The target is a protein annotated as peptidase M23 from an unclassified Streptomyces, and the sequence used here may be a single domain of it. The site is made of strands and the loops around them, with a mixture of aromatic, polar and charged side chains. Against it we have a minibinder of 84 residues, built from four helices and a long loop.

The target sequence is: MTITKRATTRAGVLMATAAMALGGLATHAEARSANISSWNSKSDCNADSPYTFCLYYSPNAKNAPFRSKATKIGDLGTKKFTGSKPGGGQKVRNNAASAQNGTGCNVGIWYSPQYRGDSNWLAPLKGGNLTSWMRNNEASIAISDHTRCPGIGH

The starting binder is: ESKELRNLKKLLKKLKADYKKYGRPFVNRMMALPAAGASADDPDALAAAAAASLSEEEQDALEKRYKKFLEELKKRIEELEKKQ

Predicted structure:
């Protein structure tokens, strides 16, 4: 019976114990999560906007944007950055450096399609730069619990 | 008033009301991050799972962060009111 549970800090302690029994197998790469909230969402992706979330080609919400009204996008590979700034017309998947949350909910950004793998997170109405391990590697994005948030920006 | 100011006031009012009505479970659902290795086809299920896995210490920390977030939101509203 496999007893190794999916866990974060808790698994750190348990993984040390389990690693003695199955060292190589117990060292599977666990997904990383980080809160990237760094500034208040601004410009066309704040509380005044119709958008739920926005991804940007460059850090600090600069250059070509992808602005969405969706509550979730399971594969960013069908989306393109817009406009004439650097990155415009390019595919969003694996090509964003920063994001902004226009809602009163959390927003998650994932490495793999369908909300799987490493993730970065934005608190309500916050923006931030993707971590080094998510930048240019993001594949899906979603509002986390939209049934309980005010729906600001959409 | 701007749409932003109205929306921030609405958000603050709703967050306060939800916290008063539901307490810690509401904060946990709103603030918890998914555990490493967690996956689901539905991001709402990820939020529920994250909230269900919290230790007492983690819940205390999230509640402290939640209260700080409310204060930051209040300050932002006050700043916008001075500019309106």
């Amino acid at each position: 019976m496999t007893i190794t549970k999916r866990a974060t800090t808790r698994a750190g302690v348990l993984m040390a114990t389990a690693a003695m029994a199955l060292g190589g197998l117990a060292t599977h790469a666990e997904a990383r999560s980080a809160n990237i909230s760094s500034w208040n969402s601004k410009s066309d992706c704040n509380a005044d906007s119709p958008y739920t979330f926005c991804l940007y080609y460059s850090p600090n919400a600069k250059n070509a944007p992808f602005r969405s009204k969706a509550t979730k996008i399971g594969d960013l590979g069908t989306k393109k950055f817009t406009g004439s700034k650097p990155g415009g017309g390019q595919k969003v998947r694996n090509n964003a450096a920063s994001a902004q949350n226009g809602t009163g909910c959390n927003v998650g950004i994932w490495y793999s399609p369908q909300y799987r793998g490493d993730s970065n997170w934005l608190a309500p109405l916050k923006g931030g730069n993707l971590t080094s391990w998510m930048r240019n590697n993001e594949a899906s994005i979603a509002i986390s619990d939209h049934t309980r948030c005010p729906g600001i920006g959409h | 008033e701007s749409k932003e100011l109205r929306n921030l006031k609405k958000l603050l009012k709703k967050l306060k009301a939800d916290y008063k009505k539901y307490g810690r479970p509401f904060v946990n659902r709103m603030m918890a991050l998914p555990a490493a290795g967690a996956s689901a086809d539905d991001p709402d299920a990820l939020a529920a799972a994250a909230a269900a896995s919290l230790s007492e210490e983690e819940q205390d920390a999230l509640e402290k962060r939640y209260k700080k977030f409310l204060e930051e939101l209040k300050k932002r509203i006050e700043e916008l009111e001075k500019k309106q």

All structures and outcomes here are computed, so each verdict is a model's prediction and none is a laboratory measurement. Each step alters the parent sequence, meaning the best design so far, and is compared with it.

What happens if we make p.Met30Thr and p.Met31Gln together in the binder's second helix? By the model, the design is more likely to bind. Met30 lay against the target's Pro124 and made a backbone hydrogen bond to its Asn106, while Met31 only grazed Asn106. The pose now shifts. Thr30 rests on the target's Cys105 and pairs backbone to backbone with Asn106, and Gln31 bonds to the target's Gly104 backbone and Asn106 while taking over the contact with Pro124. The binder's Ala32 also gains a bond to Asn106, though its Pro34 loses one to the target's Ser33.

An exposed stretch of target backbone plausibly favors this richer hydrogen bonding, but neither substitution can be credited alone. Both enter the parent sequence.

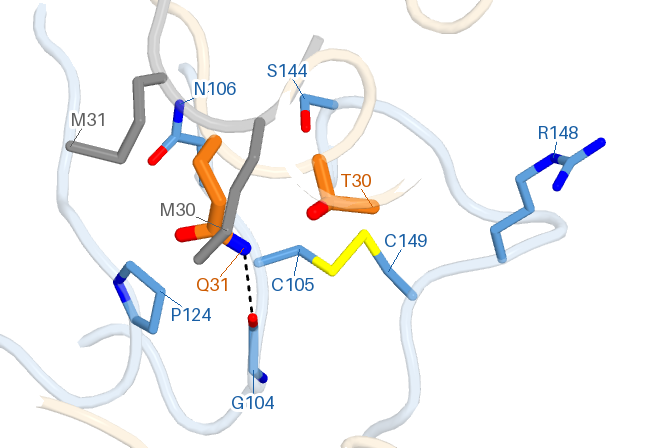
Substitutions p.Met30Thr and p.Met31Gln near the target's Gly104, Cys105, Asn106 and Pro124, with old side chains gray, new ones orange and target residues blue. Only one of the repeated predictions is pictured each time, with dashes for its possible hydrogen bonds; some don't hold up in repeat predictions, and the text doesn't count them.

How does the first helix respond to p.Leu11Asn? Binding becomes far less likely in the prediction. Leu11 sits against the target's Leu125 and Pro150, and with asparagine the model cannot place the binder reliably. An amide is probably a poor partner for these nonpolar side chains, which offer it no hydrogen bonds. Leucine stays.

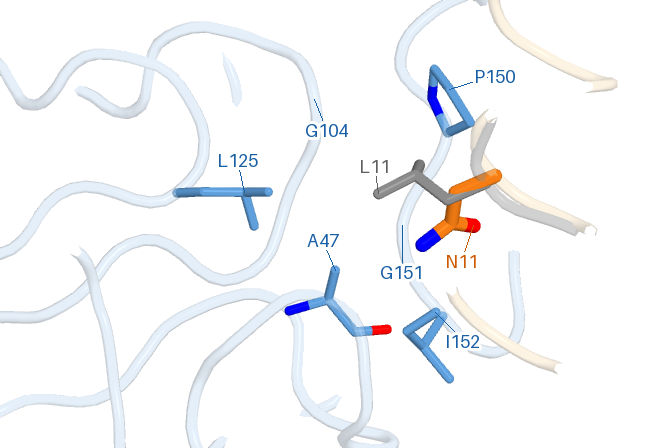
The p.Leu11Asn variant laid onto the parent's pose, near the target's Leu125 and Pro150.

Nearer the start of that helix, what does p.Glu4Ser do? The model rates it less likely to bind. Glu4 touches the target's Asp48, bringing two negative charges together, and serine keeps the contact without the repulsion. That sounds helpful, so the contacts do not explain the result. We keep glutamate.

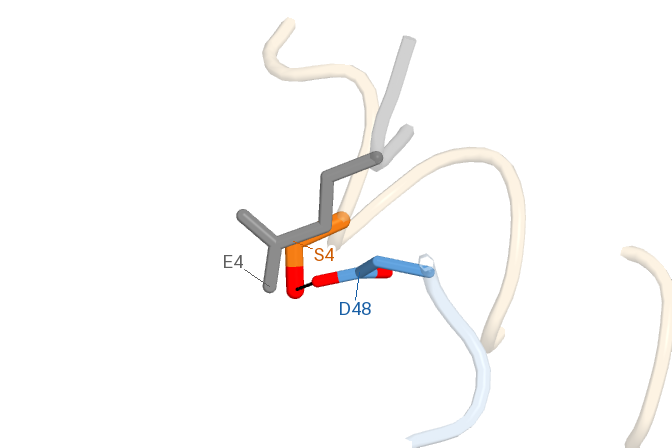
Substitution p.Glu4Ser beside the target's Asp48.

What about p.Tyr22Lys, further along the first helix? This design is much less likely to bind, by the model, and is set aside. Tyr22 only brushes the target's Arg148, and the lysine variant has no dependable placement. So slight a contact explains little, although the aromatic ring may help support the binder's own fold.

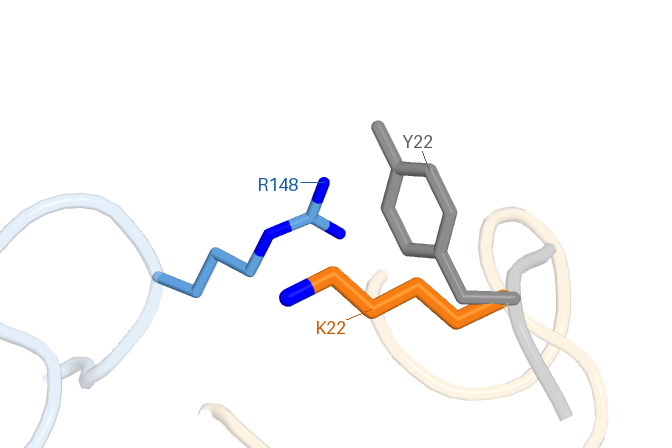
The p.Tyr22Lys variant laid onto the parent's pose, beside the target's Arg148.

Suppose we combine p.Tyr22His with p.Pro43Lys in the third helix? The predicted chance of binding falls sharply. Tyr22 had its glancing contact with the target's Arg148, and Pro43 nestled among the target's Lys72, Tyr115 and Ala142; the new complex is too uncertain to read. A lysine near Lys72 could be repelled, but the previous step shows that replacing Tyr22 can be costly by itself. We cannot divide the blame, and neither substitution is kept.

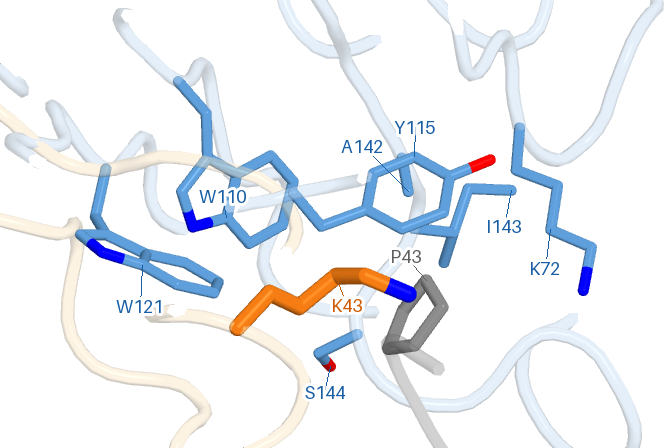
Substitution p.Pro43Lys laid onto the parent's pose, near the target's Lys72, Tyr115 and Ala142.

How do p.Gly37Ser in the long loop and p.Phe69Ile in the fourth helix fare together? The model finds the pair far less likely to bind. Gly37 made a backbone-to-backbone hydrogen bond with the target's Ala31, and Phe69 covered the target's Pro124 and Leu125. No convincing arrangement emerges for the variant. Serine may restrict a loop that needs glycine's freedom, or isoleucine may cover less of the nonpolar patch. The parent sequence stands.

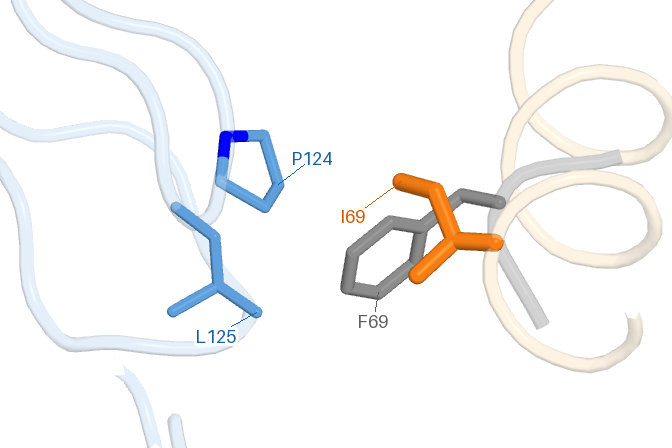
Substitution p.Phe69Ile laid onto the parent's pose, beside the target's Pro124 and Leu125.

What if we return to the first helix with p.Glu4Gln? The design comes out less likely to bind in the model. Glutamine keeps roughly the shape of glutamate, drops its charge, and both touches and hydrogen bonds to the target's Asp48. The binder's Ser39 also picks up the target's Arg116. Once again, apparently better contacts fail to account for the outcome, and Glu4 remains.

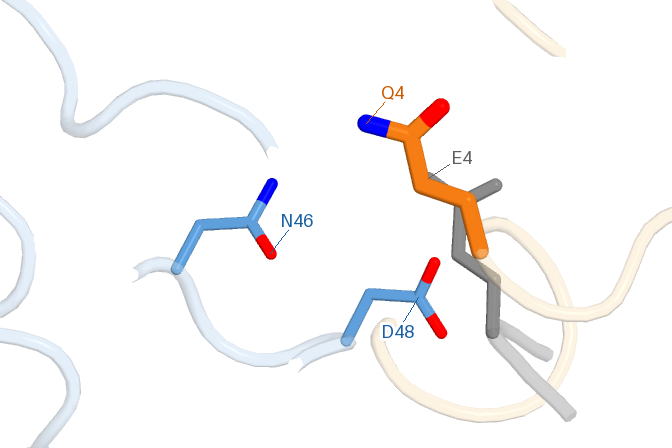
Substitution p.Glu4Gln near the target's Asn46 and Asp48.

What does p.Pro43Asn do on its own? By the model, binding is about as likely as before. Asparagine keeps proline's contacts with the target's Tyr115 and Ala142, leaves Lys72, and bonds to the backbone of Ile143. The binder's Arg29 gains a bond to the target's Ser144, while its Ala32 and Asp44 lose bonds to the target's Asn106 and His146, respectively. The gains and losses seem to cancel, and the parent sequence keeps proline.

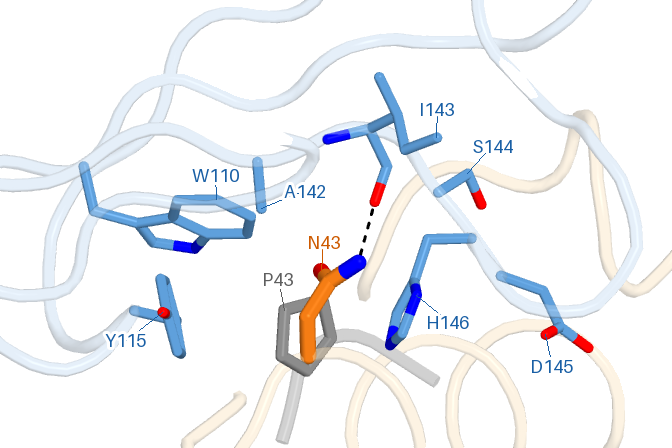
Substitution p.Pro43Asn among the target's Tyr115, Ala142 and Ile143.

And if p.Glu4Pro is paired with p.Pro43Arg? The prediction is that this design is less likely to bind. Pro4 still touches the target's Asp48, without glutamate's charge. Arg43 reaches further than proline did, bonding to the target's His146 and the Ile143 backbone, but it brings a positive charge close to the target's Lys72. The binder's Asp44 also loses its bond to the His146 backbone. Since other replacements of Glu4 are costly alone, we cannot pin this on arginine. Both are dropped.

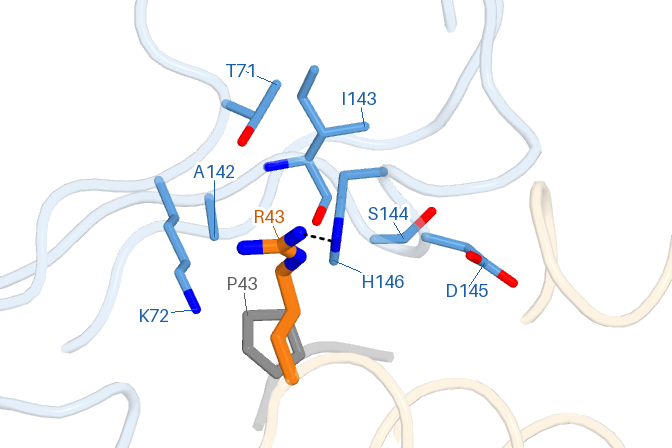
Substitution p.Pro43Arg near the target's Lys72, Ile143 and His146.

Next door in the third helix, what follows from p.Asp44Met? Binding is predicted to be much less likely. Asp44 hydrogen bonds to both the side chain and the backbone of the target's His146, despite lying near the target's negative Asp145. With methionine, the model settles on no trustworthy complex. Those bonds seem to outweigh the repulsion, and methionine cannot supply their equal. Aspartate is retained.

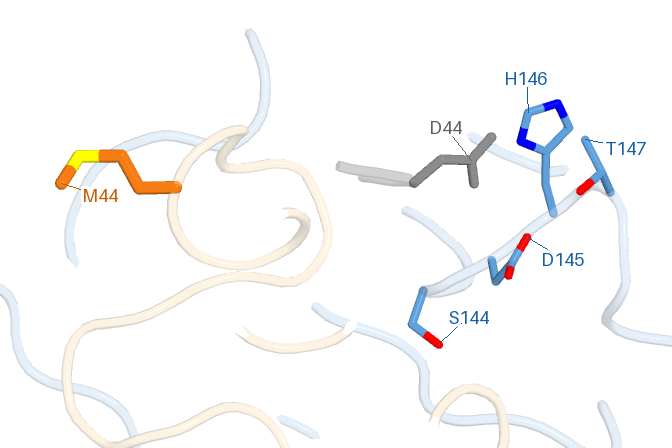
The p.Asp44Met variant laid onto the parent's pose, near the target's Asp145 and His146.

What does p.Ala36Pro do in the long loop? It makes the design more likely to bind, by the model. Ala36 only skimmed the target's Ala31 and Ser33, and proline only skims Ser33. The larger changes are in the first helix, where Glu4 leaves the target's Asp48 and meets its Ser43, Asn7 gains the target's Ser49 and Asn46 backbone, and Leu8 leaves the target's Ala47. Proline may stiffen the loop in a useful shape, since its own contacts explain little. It joins the parent sequence.

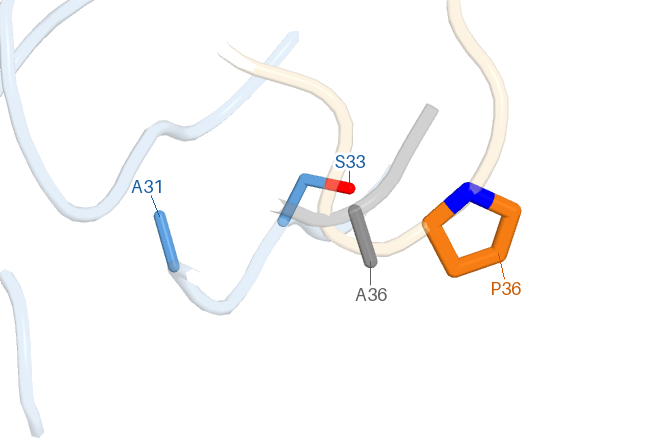
Substitution p.Ala36Pro beside the target's Ala31 and Ser33.

Further along the loop, how does p.Asp41Gln fare? The model judges it less likely to bind. Asp41 forms a salt bridge with the target's Arg116, whereas glutamine makes only faint contact with Gln114, Tyr115 and Arg116. The binder's Leu46 also comes away from the target's Trp121. Losing the charge pair is the likeliest cause, and we keep aspartate.

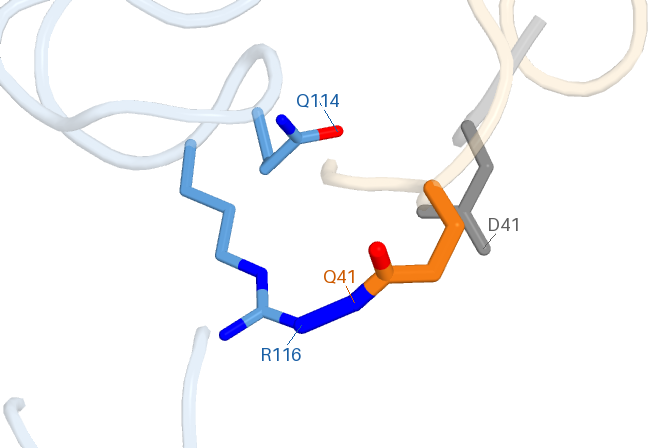
Substitution p.Asp41Gln near the target's Gln114 and Arg116.

What if we reverse a charge with p.Glu4Arg? The design is far less likely to bind, according to the model. In the present parent sequence Glu4 rests on the target's Ser43 and Ala47. Arginine instead forms a salt bridge with the target's Asp48, while the binder's Asn7 loses the target's Asn46, Ser49 and Pro50. That trade may be part of the cost, but no contact explains why every replacement of Glu4 fares worse. Glutamate stays.

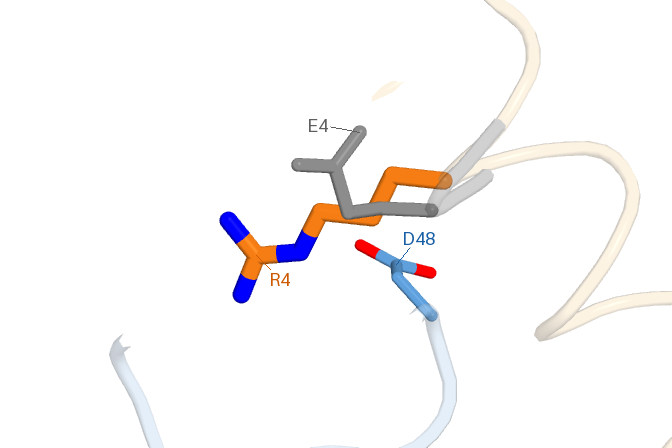
Substitution p.Glu4Arg beside the target's Asp48, with the old binder laid onto the new pose.

What is the effect of p.Leu46Gln in the third helix? The computed likelihood of binding goes down. Leu46 lies against the target's Trp121, and glutamine exchanges that contact for a hydrogen bond to the target's Tyr115 backbone. The first helix also adjusts, gaining the target's Asp48 and Gly104 but losing its Asn46, Ser49 and Pro50. The tryptophan probably prefers a nonpolar neighbor, and leucine is kept.

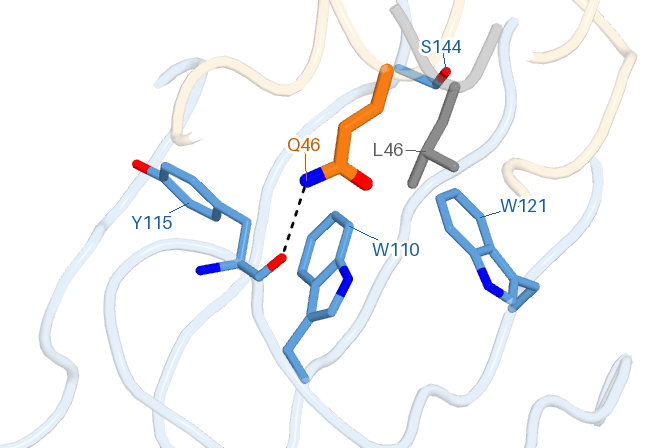
Substitution p.Leu46Gln near the target's Trp110, Tyr115 and Trp121.

Back in the loop, what comes of p.Ala40Ile? By the model, it is less likely to bind. Alanine scarcely reaches the target's Tyr115, and isoleucine scarcely reaches Gln114 and Tyr115. The pose shifts, with the first helix giving up the target's Ser43, Asn46 and Ser49 for contacts at its Ala47 and Asp48. The added bulk seems to disturb the fit without finding a surface to cover, so alanine remains.

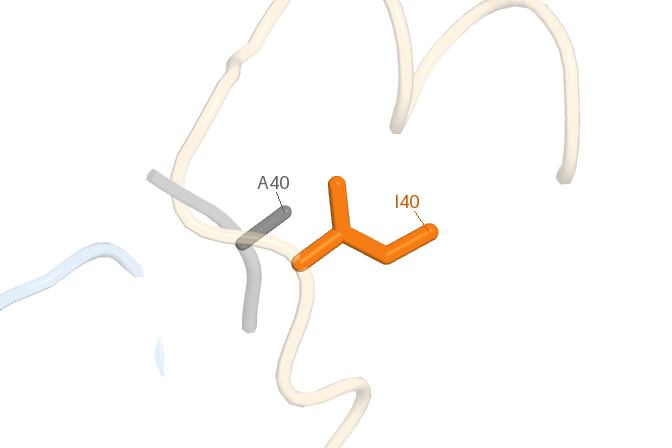
Substitution p.Ala40Ile, with the old binder laid onto the new pose and no target residue close enough to draw.

How do p.Lys14Ile in the first helix and p.Leu73Tyr in the fourth work together? The model makes binding much less likely. Lys14 lay along the target's Pro150 and Leu73 against its Leu125, and the variant's position is left unresolved. Tyrosine may be too large, or branched isoleucine may not replace lysine's long, flexible chain. This step cannot tell us which, and neither is carried forward.

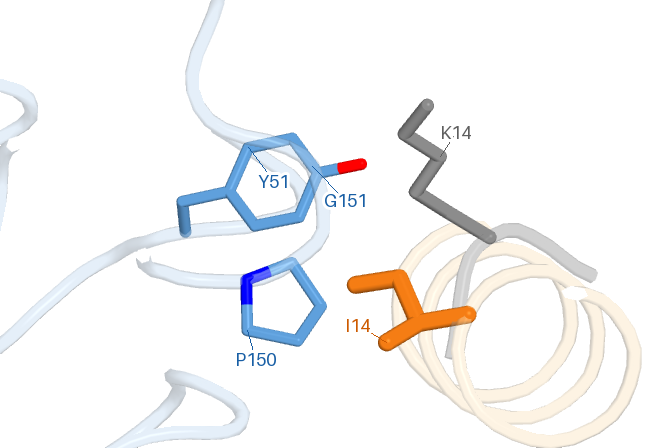
Substitution p.Lys14Ile laid onto the parent's pose, near the target's Tyr51, Pro150 and Gly151.

What happens with p.Ala32Glu, just after the second helix? This variant is predicted to be far less likely to bind. Ala32 makes a backbone hydrogen bond to the target's Asn106, and with glutamate the model finds no credible docking. Such a close approach may leave little room for a long, charged side chain. We stay with alanine.

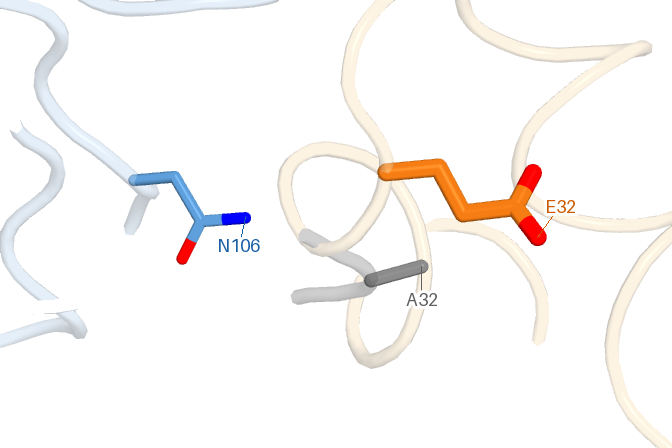
The p.Ala32Glu variant laid onto the parent's pose, beside the target's Asn106.

And what of p.Ala47Phe in the binder's third helix? It is far more likely to bind, by the model. Alanine touched the target's Ser144 and Asp145, whereas phenylalanine keeps Ser144 and extends to Trp121 and Ile143. The binder's Thr30, Pro36 and Ser39 gain contacts with the target's Ser144, Ser33 and Arg116, respectively, while its Leu8, Leu11 and Arg29 give up others. The ring probably covers nonpolar surface that a methyl group could not reach. Phe47 enters the parent sequence.

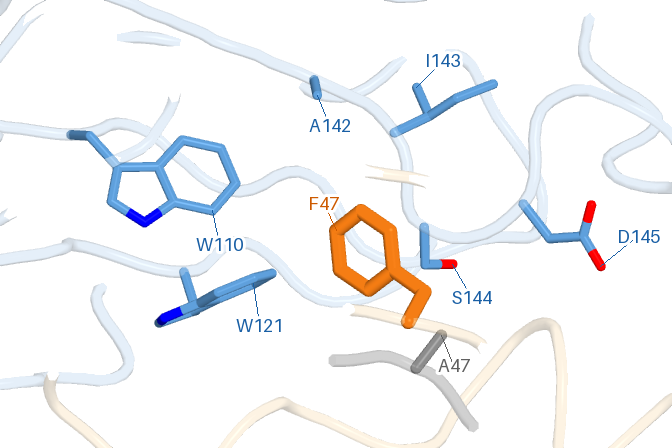
Substitution p.Ala47Phe among the target's Trp110, Trp121, Ile143 and Ser144.

In the fourth helix, what does p.Arg76Met do? The modelled chance of binding drops steeply. Arg76 lies on the target's Asn40 and hydrogen bonds to its Ser41 backbone, and the methionine variant cannot be placed with any assurance. Methionine is also long, but it has no hydrogen bond donor in its side chain, which may be what matters. Arginine is kept.

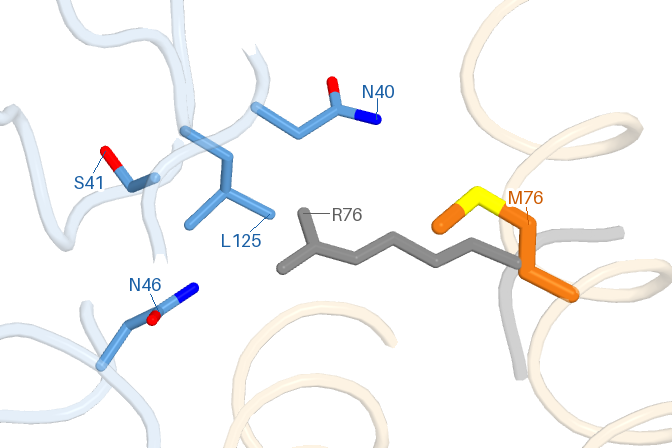
The p.Arg76Met variant laid onto the parent's pose, near the target's Asn40 and Ser41.

The best design overall therefore carries p.Met30Thr, p.Met31Gln, p.Ala36Pro and p.Ala47Phe. The model is confident of its interface and rates it far more likely to bind than the starting design.

Its sequence is: ESKELRNLKKLLKKLKADYKKYGRPFVNRTQALPAPGASADDPDALFAAAAASLSEEEQDALEKRYKKFLEELKKRIEELEKKQ

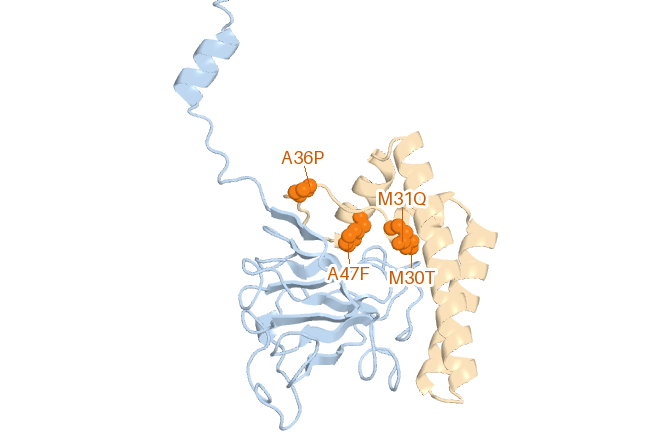
The whole final complex, with the target pale blue, the binder pale orange and side chains that differ from the start as orange spheres.

So what does this target want from a binder? The predictions favor nonpolar cover on two patches. One, around the target's Trp121 and Ile143, takes an aromatic ring at binder position 47, with Leu33 and Pro34 alongside; leucine is also preferred to glutamine at position 46. The other, formed by the target's Pro124, Leu125 and Pro150, takes the binder's Leu11, along with Lys14, Phe69 and Leu73, which were changed only in pairs of substitutions.

Around those patches, the predictions favor specific polar partners: the binder's Thr30 and Gln31 together along the target's Gly104 to Asn106, its Asp41 at the target's Arg116, its Asp44 at the target's His146, and its Arg76 at the target's Ser41 backbone. In the binder's loop they favor small residues at 32 and 40 and proline at 36, while position 43 accepts proline or asparagine. They argue against putting polar side chains on the nonpolar patches, removing those polar partners, or replacing the binder's Glu4 and Tyr22, even though the contacts of those two give little sign of their value.